A phenylalanine in a loop near the end of the chain is the landmark of this site, with leucine-rich helices and several glutamates nearby. The target is a CopG-family ribbon-helix-helix protein from the Rhizobium/Agrobacterium group, and the binder is a nanobody. All structures and binding outcomes here are computed predictions, not measurements.

Target sequence: MHLAENDNAATLTLVTNEETVARYRALRKQLDVESDAELVDLALEARDHSSLRTAANATQTKMATSLSLTLPRETLATLAEERMRTGKSYEETIREALRMLASLALSEPAFTAIELAS

Starting nanobody: QVQLVESGGGLVQAGDSLRLSCAASGRVYILQGIGWFRQAPGKERERVASIYLITGSIDYADSVKGRFTISRDNAKRTLYLQMNTLKPEDTAVYYCAARDLFGRNYWGQGTQVTVSS

Co-folded model of the target and the binder:
């Protein structure tokens, strides 16, 4: 993990697996988010919303791929609090959050359903 | 989280065209779907046209197919409804509505469209 800072944001560099990098890139494009912060914040919200879905399956054995995220201090503080509460690394927290967000984004439903009609 | 503001309604004659706009602001990247609904006096609100933003899939009510076209401009964060060949039965309040990934719904205040004979 490597941090580079300026006044309002820092770069968080994660060493993770290829699947996580591919998922990040796909979600960035699919959801048309404009920043790392928007995607990471949304992912953390998705994890909290879904309650317990499943923790990790068997972990990828090759954690050798870098993902660099420029995150505001507020988001970094949230990750630090989560690390203190759970003991999970920033990489593990973000990796699982991205998986949960992908699960919600692939959910077919709902908007064409009669439910939105009121 | 997300605010929607409609514009473009008015009084027109049967056969005319009208284009509605919906400006979206706030955390628009959380939206899963967006669309147009309408409610005529004494009737229940009905879906007119919608876009599932994840796939770009579009759906229209049968009563407007071939006459109405929904489109969007992501750069302007604006949703449009082009309404051609308007009929008196299209008279209604038209609402822009959206649903986010977490099932929350967002509604605009509505814009009146009146089509006279």
């Amino acid at each position: 993990m490597h941090l580079a800072e300026n006044d309002n944001a820092a770069t968080l560099t994660l060493v993770t697996n290829e699947e996580t990098v591919a998922r990040y890139r796909a979600l960035r494009k699919q959801l048309d988010v404009e920043s790392d912060a928007e995607l990471v914040d949304l992912a953390l919200e998705a994890r909290d919303h879904s309650s317990l879905r499943t923790a990790a399956n068997a972990t990828q054995t090759k954690m050798a791929t870098s993902l660099s995220l420029t995150l505001p201090r507020e988001t970094l503080a949230t990750l630090a609090e989560e690390r203190m509460r759970t003991g999970k690394s920033y990489e593990e927290t973000i990796r699982e959050a991205l998986r949960m967000l992908a699960s919600l984004a692939l959910s077919e439903p709902a908007f064409t359903a009669i439910e939105l009609a009121s | 989280q997300v605010q929607l503001v409609e514009s473009g309604g008015g009084l027109v004659q049967a056969g005319d065209s009208l284009r509605l706009s919906c400006a979206a602001s706030g955390r628009v990247y959380i939206l899963q779907g967006i669309g147009w609904f309408r409610q005529a006096p004494g009737k229940e609100r009905e879906r007119v046209a919608s876009i599932y933003l994840i796939t770009g899939s579009i759906d229209y009510a049968d009563s407007v197919k071939g006459r109405f076209t929904i489109s969007r401009d992501n750069a302007k964060r604006t949703l449009y409804l082009q309404m051609n060949t308007l009929k008196p039965e299209d008279t209604a309040v038209y609402y822009c509505a959206a649903r986010d990934l977490f099932g929350r719904n967002y509604w605009g205040q509505g814009t009146q469209v009146t089509v006279s004979s």

Residues are numbered sequentially along each chain, not by an antibody scheme. Each round changes the template, meaning the best design so far.

## Round 1: Ile51 to Asp

Q: Binder Ile51, in CDR2, only grazes target Phe111. What does changing it to Asp do?

A: The change is predicted to be tolerated, and the template stays. Asp51 makes no lasting target contact. Elsewhere, binder Gln32 gains hydrogen bonds and packing on target Leu116 is lost, with no net effect.

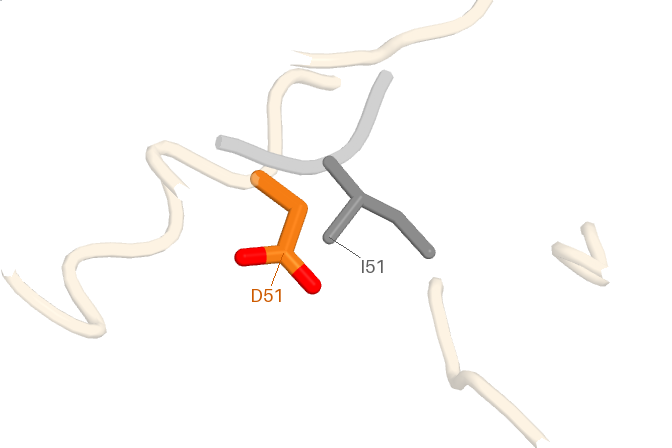
Ile51 to Asp, with no target residue close enough to draw; close-ups show old side chains in gray, new ones in orange and target residues in blue. Each close-up shows one of several predicted models, with close polar atoms joined by dashes; a bond that most other predictions lack is treated as absent in the text.

## Round 2: Gly33 to Ile

Q: Binder Gly33, in CDR1, hardly reaches target Phe111. How does Ile fare here?

A: It is predicted to boost binding greatly, and this design becomes the template. Ile33 packs against target Pro109 and Phe111, probably filling space that glycine left empty. Binder Gln32 gains hydrogen bonds to target Leu104 and Ser107, but similar bonds brought no net gain in round 1, so the nonpolar packing is the likelier cause.

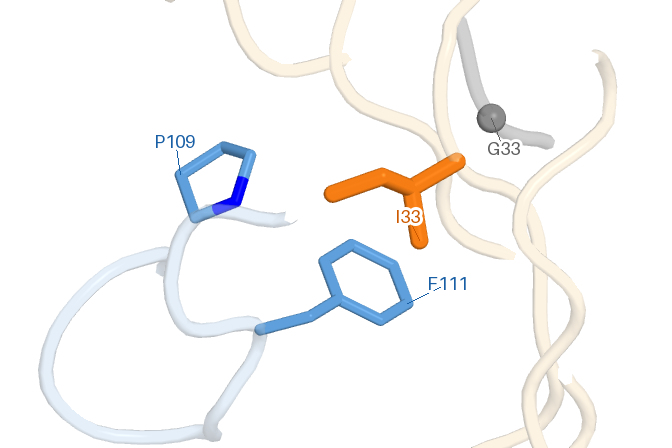
Gly33 to Ile, beside target Pro109 and Phe111.

## Round 3: Ile54 to Arg

Q: Binder Ile54, in CDR2, rests on target Gln30, Leu31 and Ala105. What happens with Arg?

A: The result is a poorer predicted binder and is set aside. Arg54 forms a salt bridge with target Glu108 and bonds to the Ala105 backbone, but leaves Leu31. Binder Thr55 and Ser57 each lose a contact with Glu108, so the new bridge may merely displace existing interactions.

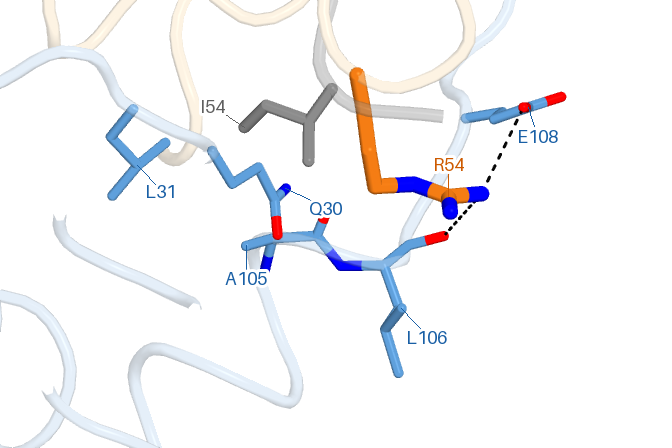
Ile54 to Arg, among target Gln30, Leu31, Ala105, Leu106 and Glu108.

## Round 4: Tyr52 to Ser

Q: Binder Tyr52, in CDR2, lies against target Glu108 and hydrogen-bonds to the Pro109 backbone. What follows from a change to Ser?

A: Ser is predicted to diminish binding, so Tyr stays. Ser52 hydrogen-bonds to Glu108, but seems too short to supply either the ring's packing or the backbone bond. Binder Ile54 also slips off target Gln30 and Leu31.

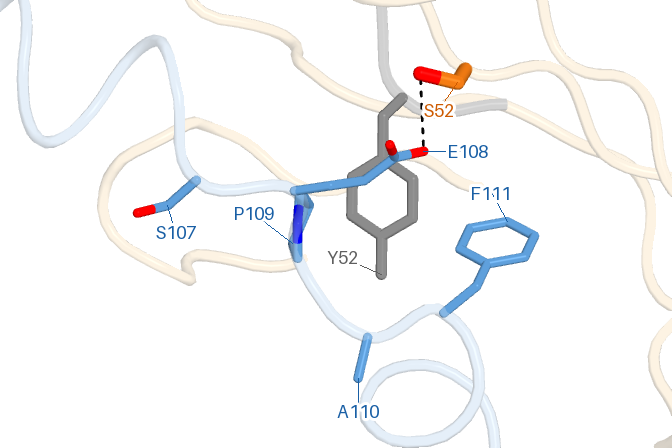
Tyr52 to Ser, along the target loop from Ser107 to Phe111.

## Round 5: Arg104 to Lys

Q: Binder Arg104, in CDR3, forms a salt bridge with target Glu45. How does Lys compare?

A: Predicted binding is about the same, and the template is kept. Lys104 retains the charge but holds no steady contact, which suggests the bridge contributes little.

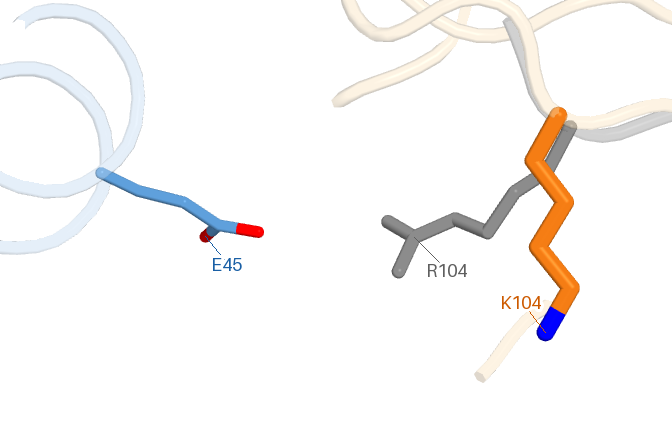
Arg104 to Lys, near target Glu45.

## Round 6: Ser57 to Gly

Q: Binder Ser57, in CDR2, hydrogen-bonds to target Glu108. What is the effect of Gly?

A: The change is predicted to be tolerated, though it is not carried forward. The bond disappears with the hydroxyl, perhaps at little cost because binder Tyr52 and Thr55 still engage Glu108.

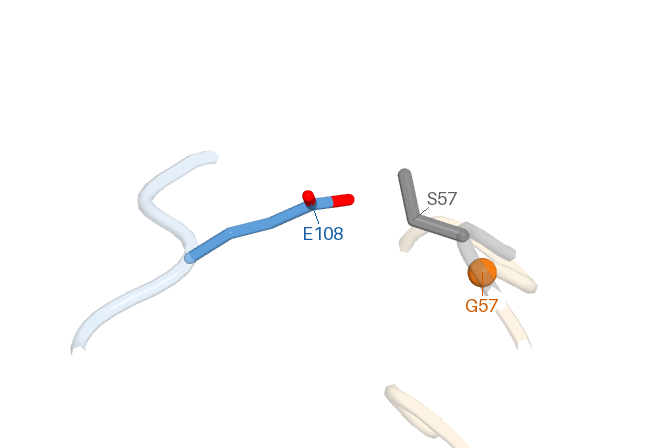
Ser57 to Gly, near target Glu108.

## Round 7: Arg104 to Tyr

Q: What if binder Arg104, the partner of target Glu45, becomes an uncharged Tyr?

A: This design is expected to bind about as well as the template, which stays. Tyr104 finds no stable partner, and binder Arg99 loses a bond to the target's Glu115 backbone. Position 104 apparently needs neither the bridge nor the charge.

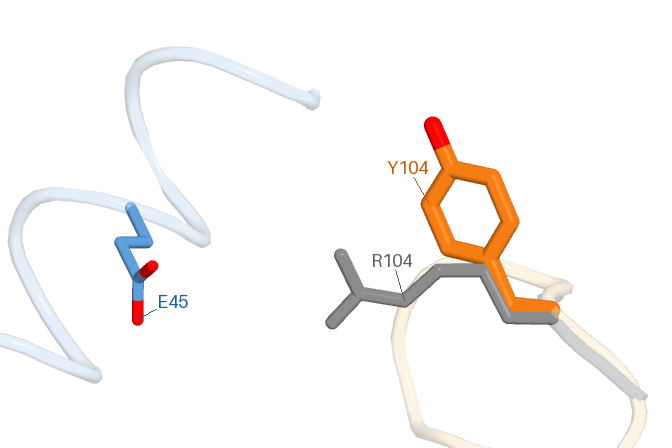
Arg104 to Tyr, near target Glu45.

## Round 8: Tyr52 to Leu

Q: Binder Tyr52 touches target Glu108 and bonds to the Pro109 backbone. How does nonpolar Leu do?

A: Leu is predicted to be damaging and is dropped. It packs on Pro109 but cannot hydrogen-bond through its side chain, and binder Thr55 and Ser57 lose their hold on Glu108. Tyrosine may help position this stretch of CDR2.

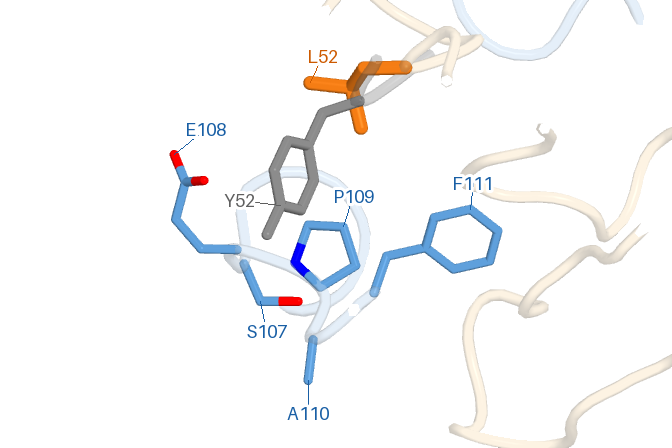
Tyr52 to Leu, along target Ser107 to Phe111.

## Round 9: Phe102 to Met

Q: Binder Phe102, in CDR3, sits against the target's helical residues Leu42, Glu45, Ala46, His49 and Leu104. What does Met bring?

A: The Met design is expected to be a stronger binder and becomes the template. Met102 keeps these contacts except Leu104, while binder Ile54 leaves target Gln30. The contacts do not explain the gain, though a flexible side chain might fit the helix more comfortably than a rigid ring.

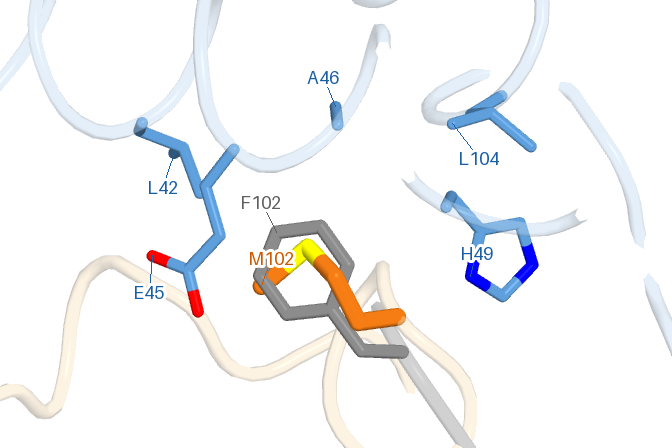
Phe102 to Met, against target Leu42, Glu45, Ala46, His49 and Leu104.

## Round 10: Leu101 to Tyr

Q: The binder's Leu101, in CDR3, packs against target Leu42, Leu104 and Ala105. What happens when it becomes Tyr?

A: The change is predicted to be advantageous and joins the template. Tyr101 keeps all three partners and also reaches the target's Leu31 and Leu101, while binder Ile54 returns to target Gln30. The larger ring probably covers this nonpolar patch more fully.

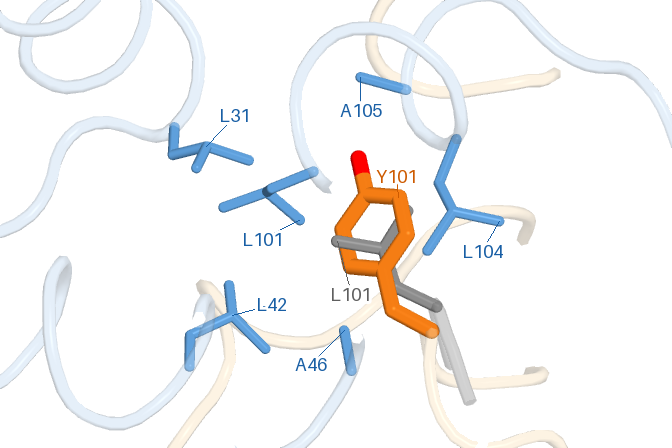
Binder Leu101 to Tyr, among target Leu31, Leu42, Ala46, Leu101, Leu104 and Ala105.

## Round 11: Tyr52 to Phe

Q: Binder Tyr52 meets target Glu108 and the Pro109 backbone. What comes of changing it to Phe, which removes only the hydroxyl?

A: Phe is predicted to diminish binding, so Tyr remains. The ring packs along target Ser107, Glu108 and Pro109, but the backbone bond is gone, as is binder Thr55's bond to Glu108. The hydroxyl itself appears to matter.

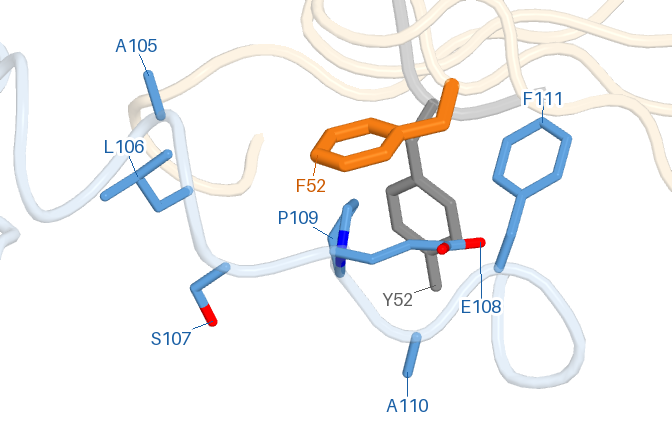
Tyr52 to Phe, along target Ala105 to Phe111.

## Round 12: Gly35 to Asp

Q: Binder Gly35, in CDR1, just brushes target Phe111. How does Asp fare?

A: This is a poorer predicted binder and is not kept. Asp35 still scarcely touches Phe111, while binder Phe37 shifts from target Phe111, Thr112 and Ala113 to Ile114. A charge beside the aromatic ring may push the target's loop into a less favorable position.

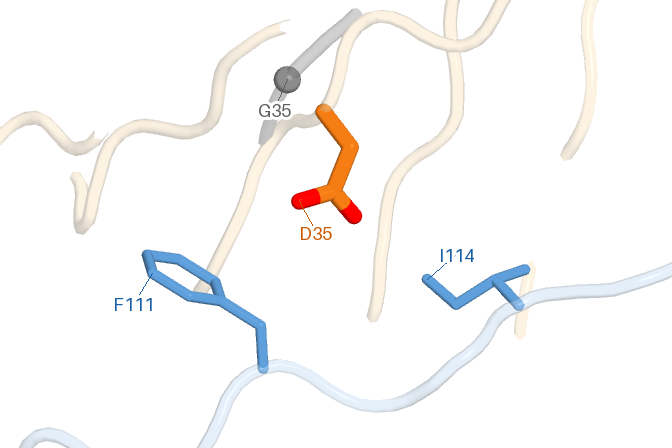
Gly35 to Asp, near target Phe111 and Ile114.

## Round 13: Tyr52 to Asn

Q: What if polar Asn replaces binder Tyr52 against target Glu108 and Pro109?

A: A weaker binder is expected, and the template stands. Asn52 only skims the loop, and binder Thr55 loses target Leu106 and Glu108. Salt bridges gained elsewhere do not compensate. Polarity without tyrosine's reach seems insufficient.

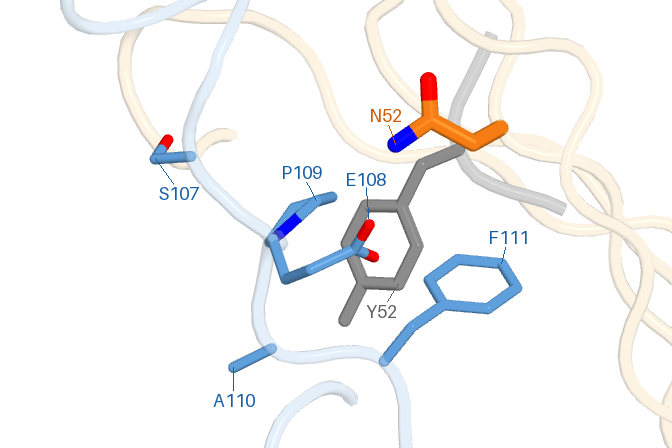
Tyr52 to Asn, along target Ser107 to Phe111.

## Round 14: Ser50 to Thr

Q: Binder Ser50, in CDR2, packs against target Phe111. What does the extra methyl of Thr do?

A: It is predicted to be tolerated, leaving the template unchanged. Thr50 touches the same ring, so there seems to be room for a methyl but little to gain from it.

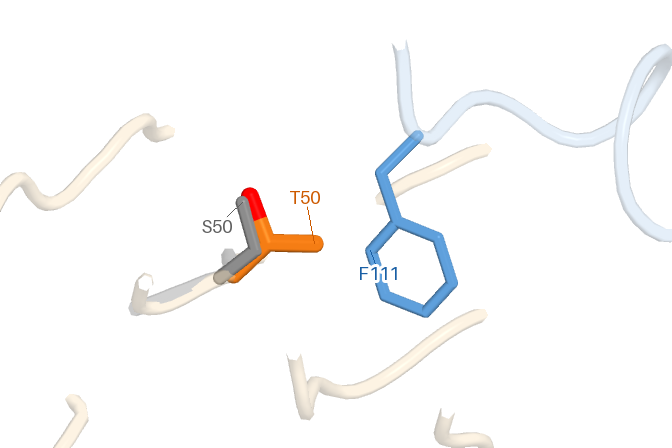
Ser50 to Thr, beside target Phe111.

## Round 15: Tyr52 to Asp

Q: Binder Tyr52 packs on target Glu108 and bonds to the Pro109 backbone. What is the outcome with Asp?

A: Asp is predicted to be severely damaging and is discarded. No reliable bound arrangement emerges, so its contacts cannot be read. Plausibly it both gives up tyrosine's interactions and repels Glu108.

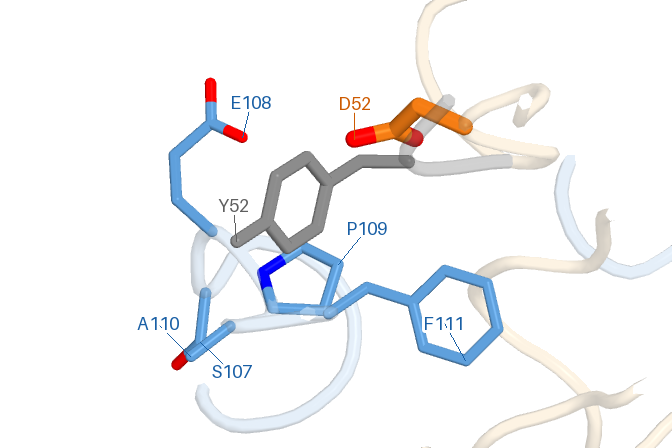
Tyr52 to Asp, with target Ser107 to Phe111.

## Round 16: Tyr101 to Thr

Q: Binder Tyr101 spans target Leu31, Leu42, Leu101, Leu104 and Ala105. How does Thr compare?

A: The design is expected to be a much weaker binder, so Tyr stays. Thr101 reaches only target Leu104, and binder Met102 loses target Leu42. The predicted order of Tyr, then Leu, then Thr suggests that this patch rewards broad nonpolar coverage.

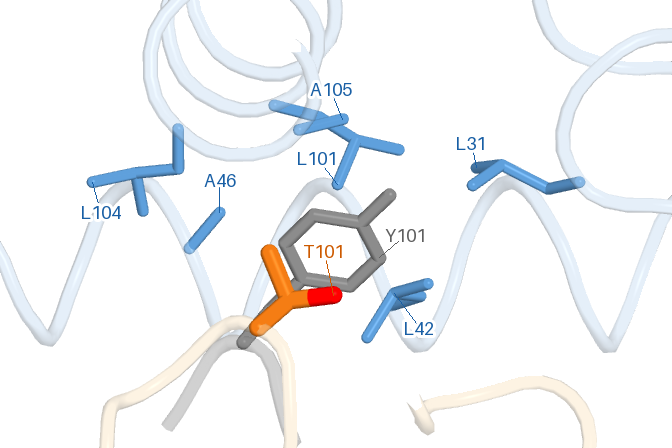
Binder Tyr101 to Thr, among target Leu31, Leu42, Ala46, Leu101, Leu104 and Ala105.

## Round 17: Tyr29 to Arg

Q: Binder Tyr29, in CDR1, lies on target Val33, Glu38 and Leu42. What does Arg do here?

A: Arg is predicted to diminish binding and is not adopted. It forms salt bridges with target Asp32, Glu34 and Glu38 but gives up Leu42. These charge pairs, probably exposed to water, may be worth less than the ring's packing.

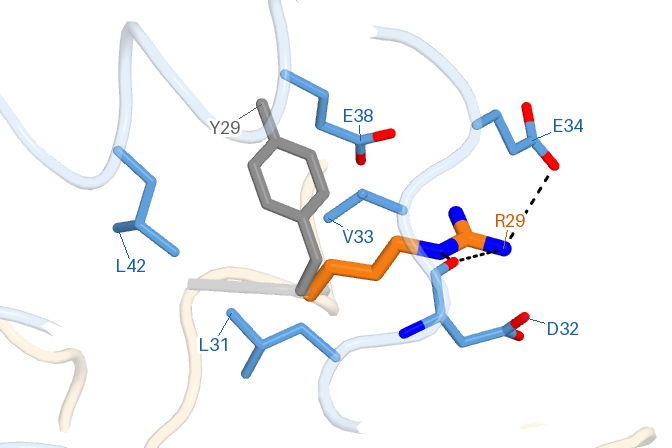
Tyr29 to Arg, among target Leu31 to Glu34, Glu38 and Leu42.

## What the target wants

The best design overall carries Gly33 to Ile, Phe102 to Met and Leu101 to Tyr. It is a far better predicted binder than the starting nanobody, with a confidently modelled interface.

Final nanobody: QVQLVESGGGLVQAGDSLRLSCAASGRVYILQIIGWFRQAPGKERERVASIYLITGSIDYADSVKGRFTISRDNAKRTLYLQMNTLKPEDTAVYYCAARDYMGRNYWGQGTQVTVSS

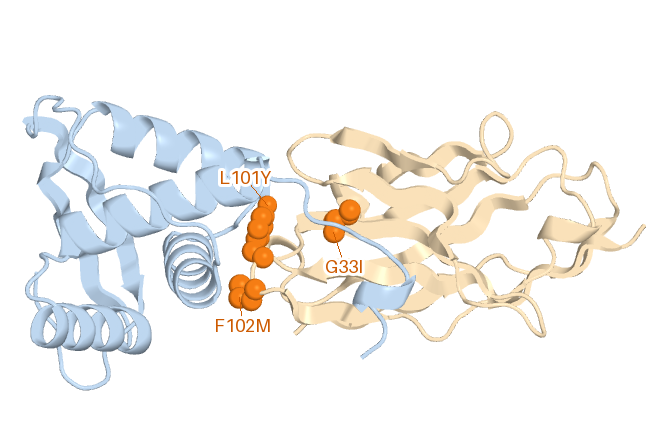
The final complex, with the target in pale blue, the binder in pale orange and the side chains that differ from the start as orange spheres.

The predictions favor nonpolar coverage of two target regions. Around target Phe111, they prefer Ile to Gly at binder position 33, alongside binder Phe37 and a small Ser or Thr at 50. On the helices around target Leu42 and Leu104, they favor a large ring at binder 101 and Met at 102, with Tyr29 and Ile54 retained. Between these regions, binder Tyr52 outperforms every replacement tried, apparently because it both packs on target Glu108 and bonds to the Pro109 backbone.

Binder positions 51, 57 and 104 tolerate the changes tried. The predictions discourage shrinking binder 101, placing Asp at 35 or 52, and trading packing at 29 or 54 for arginine salt bridges, however inviting the target's acidic residues look.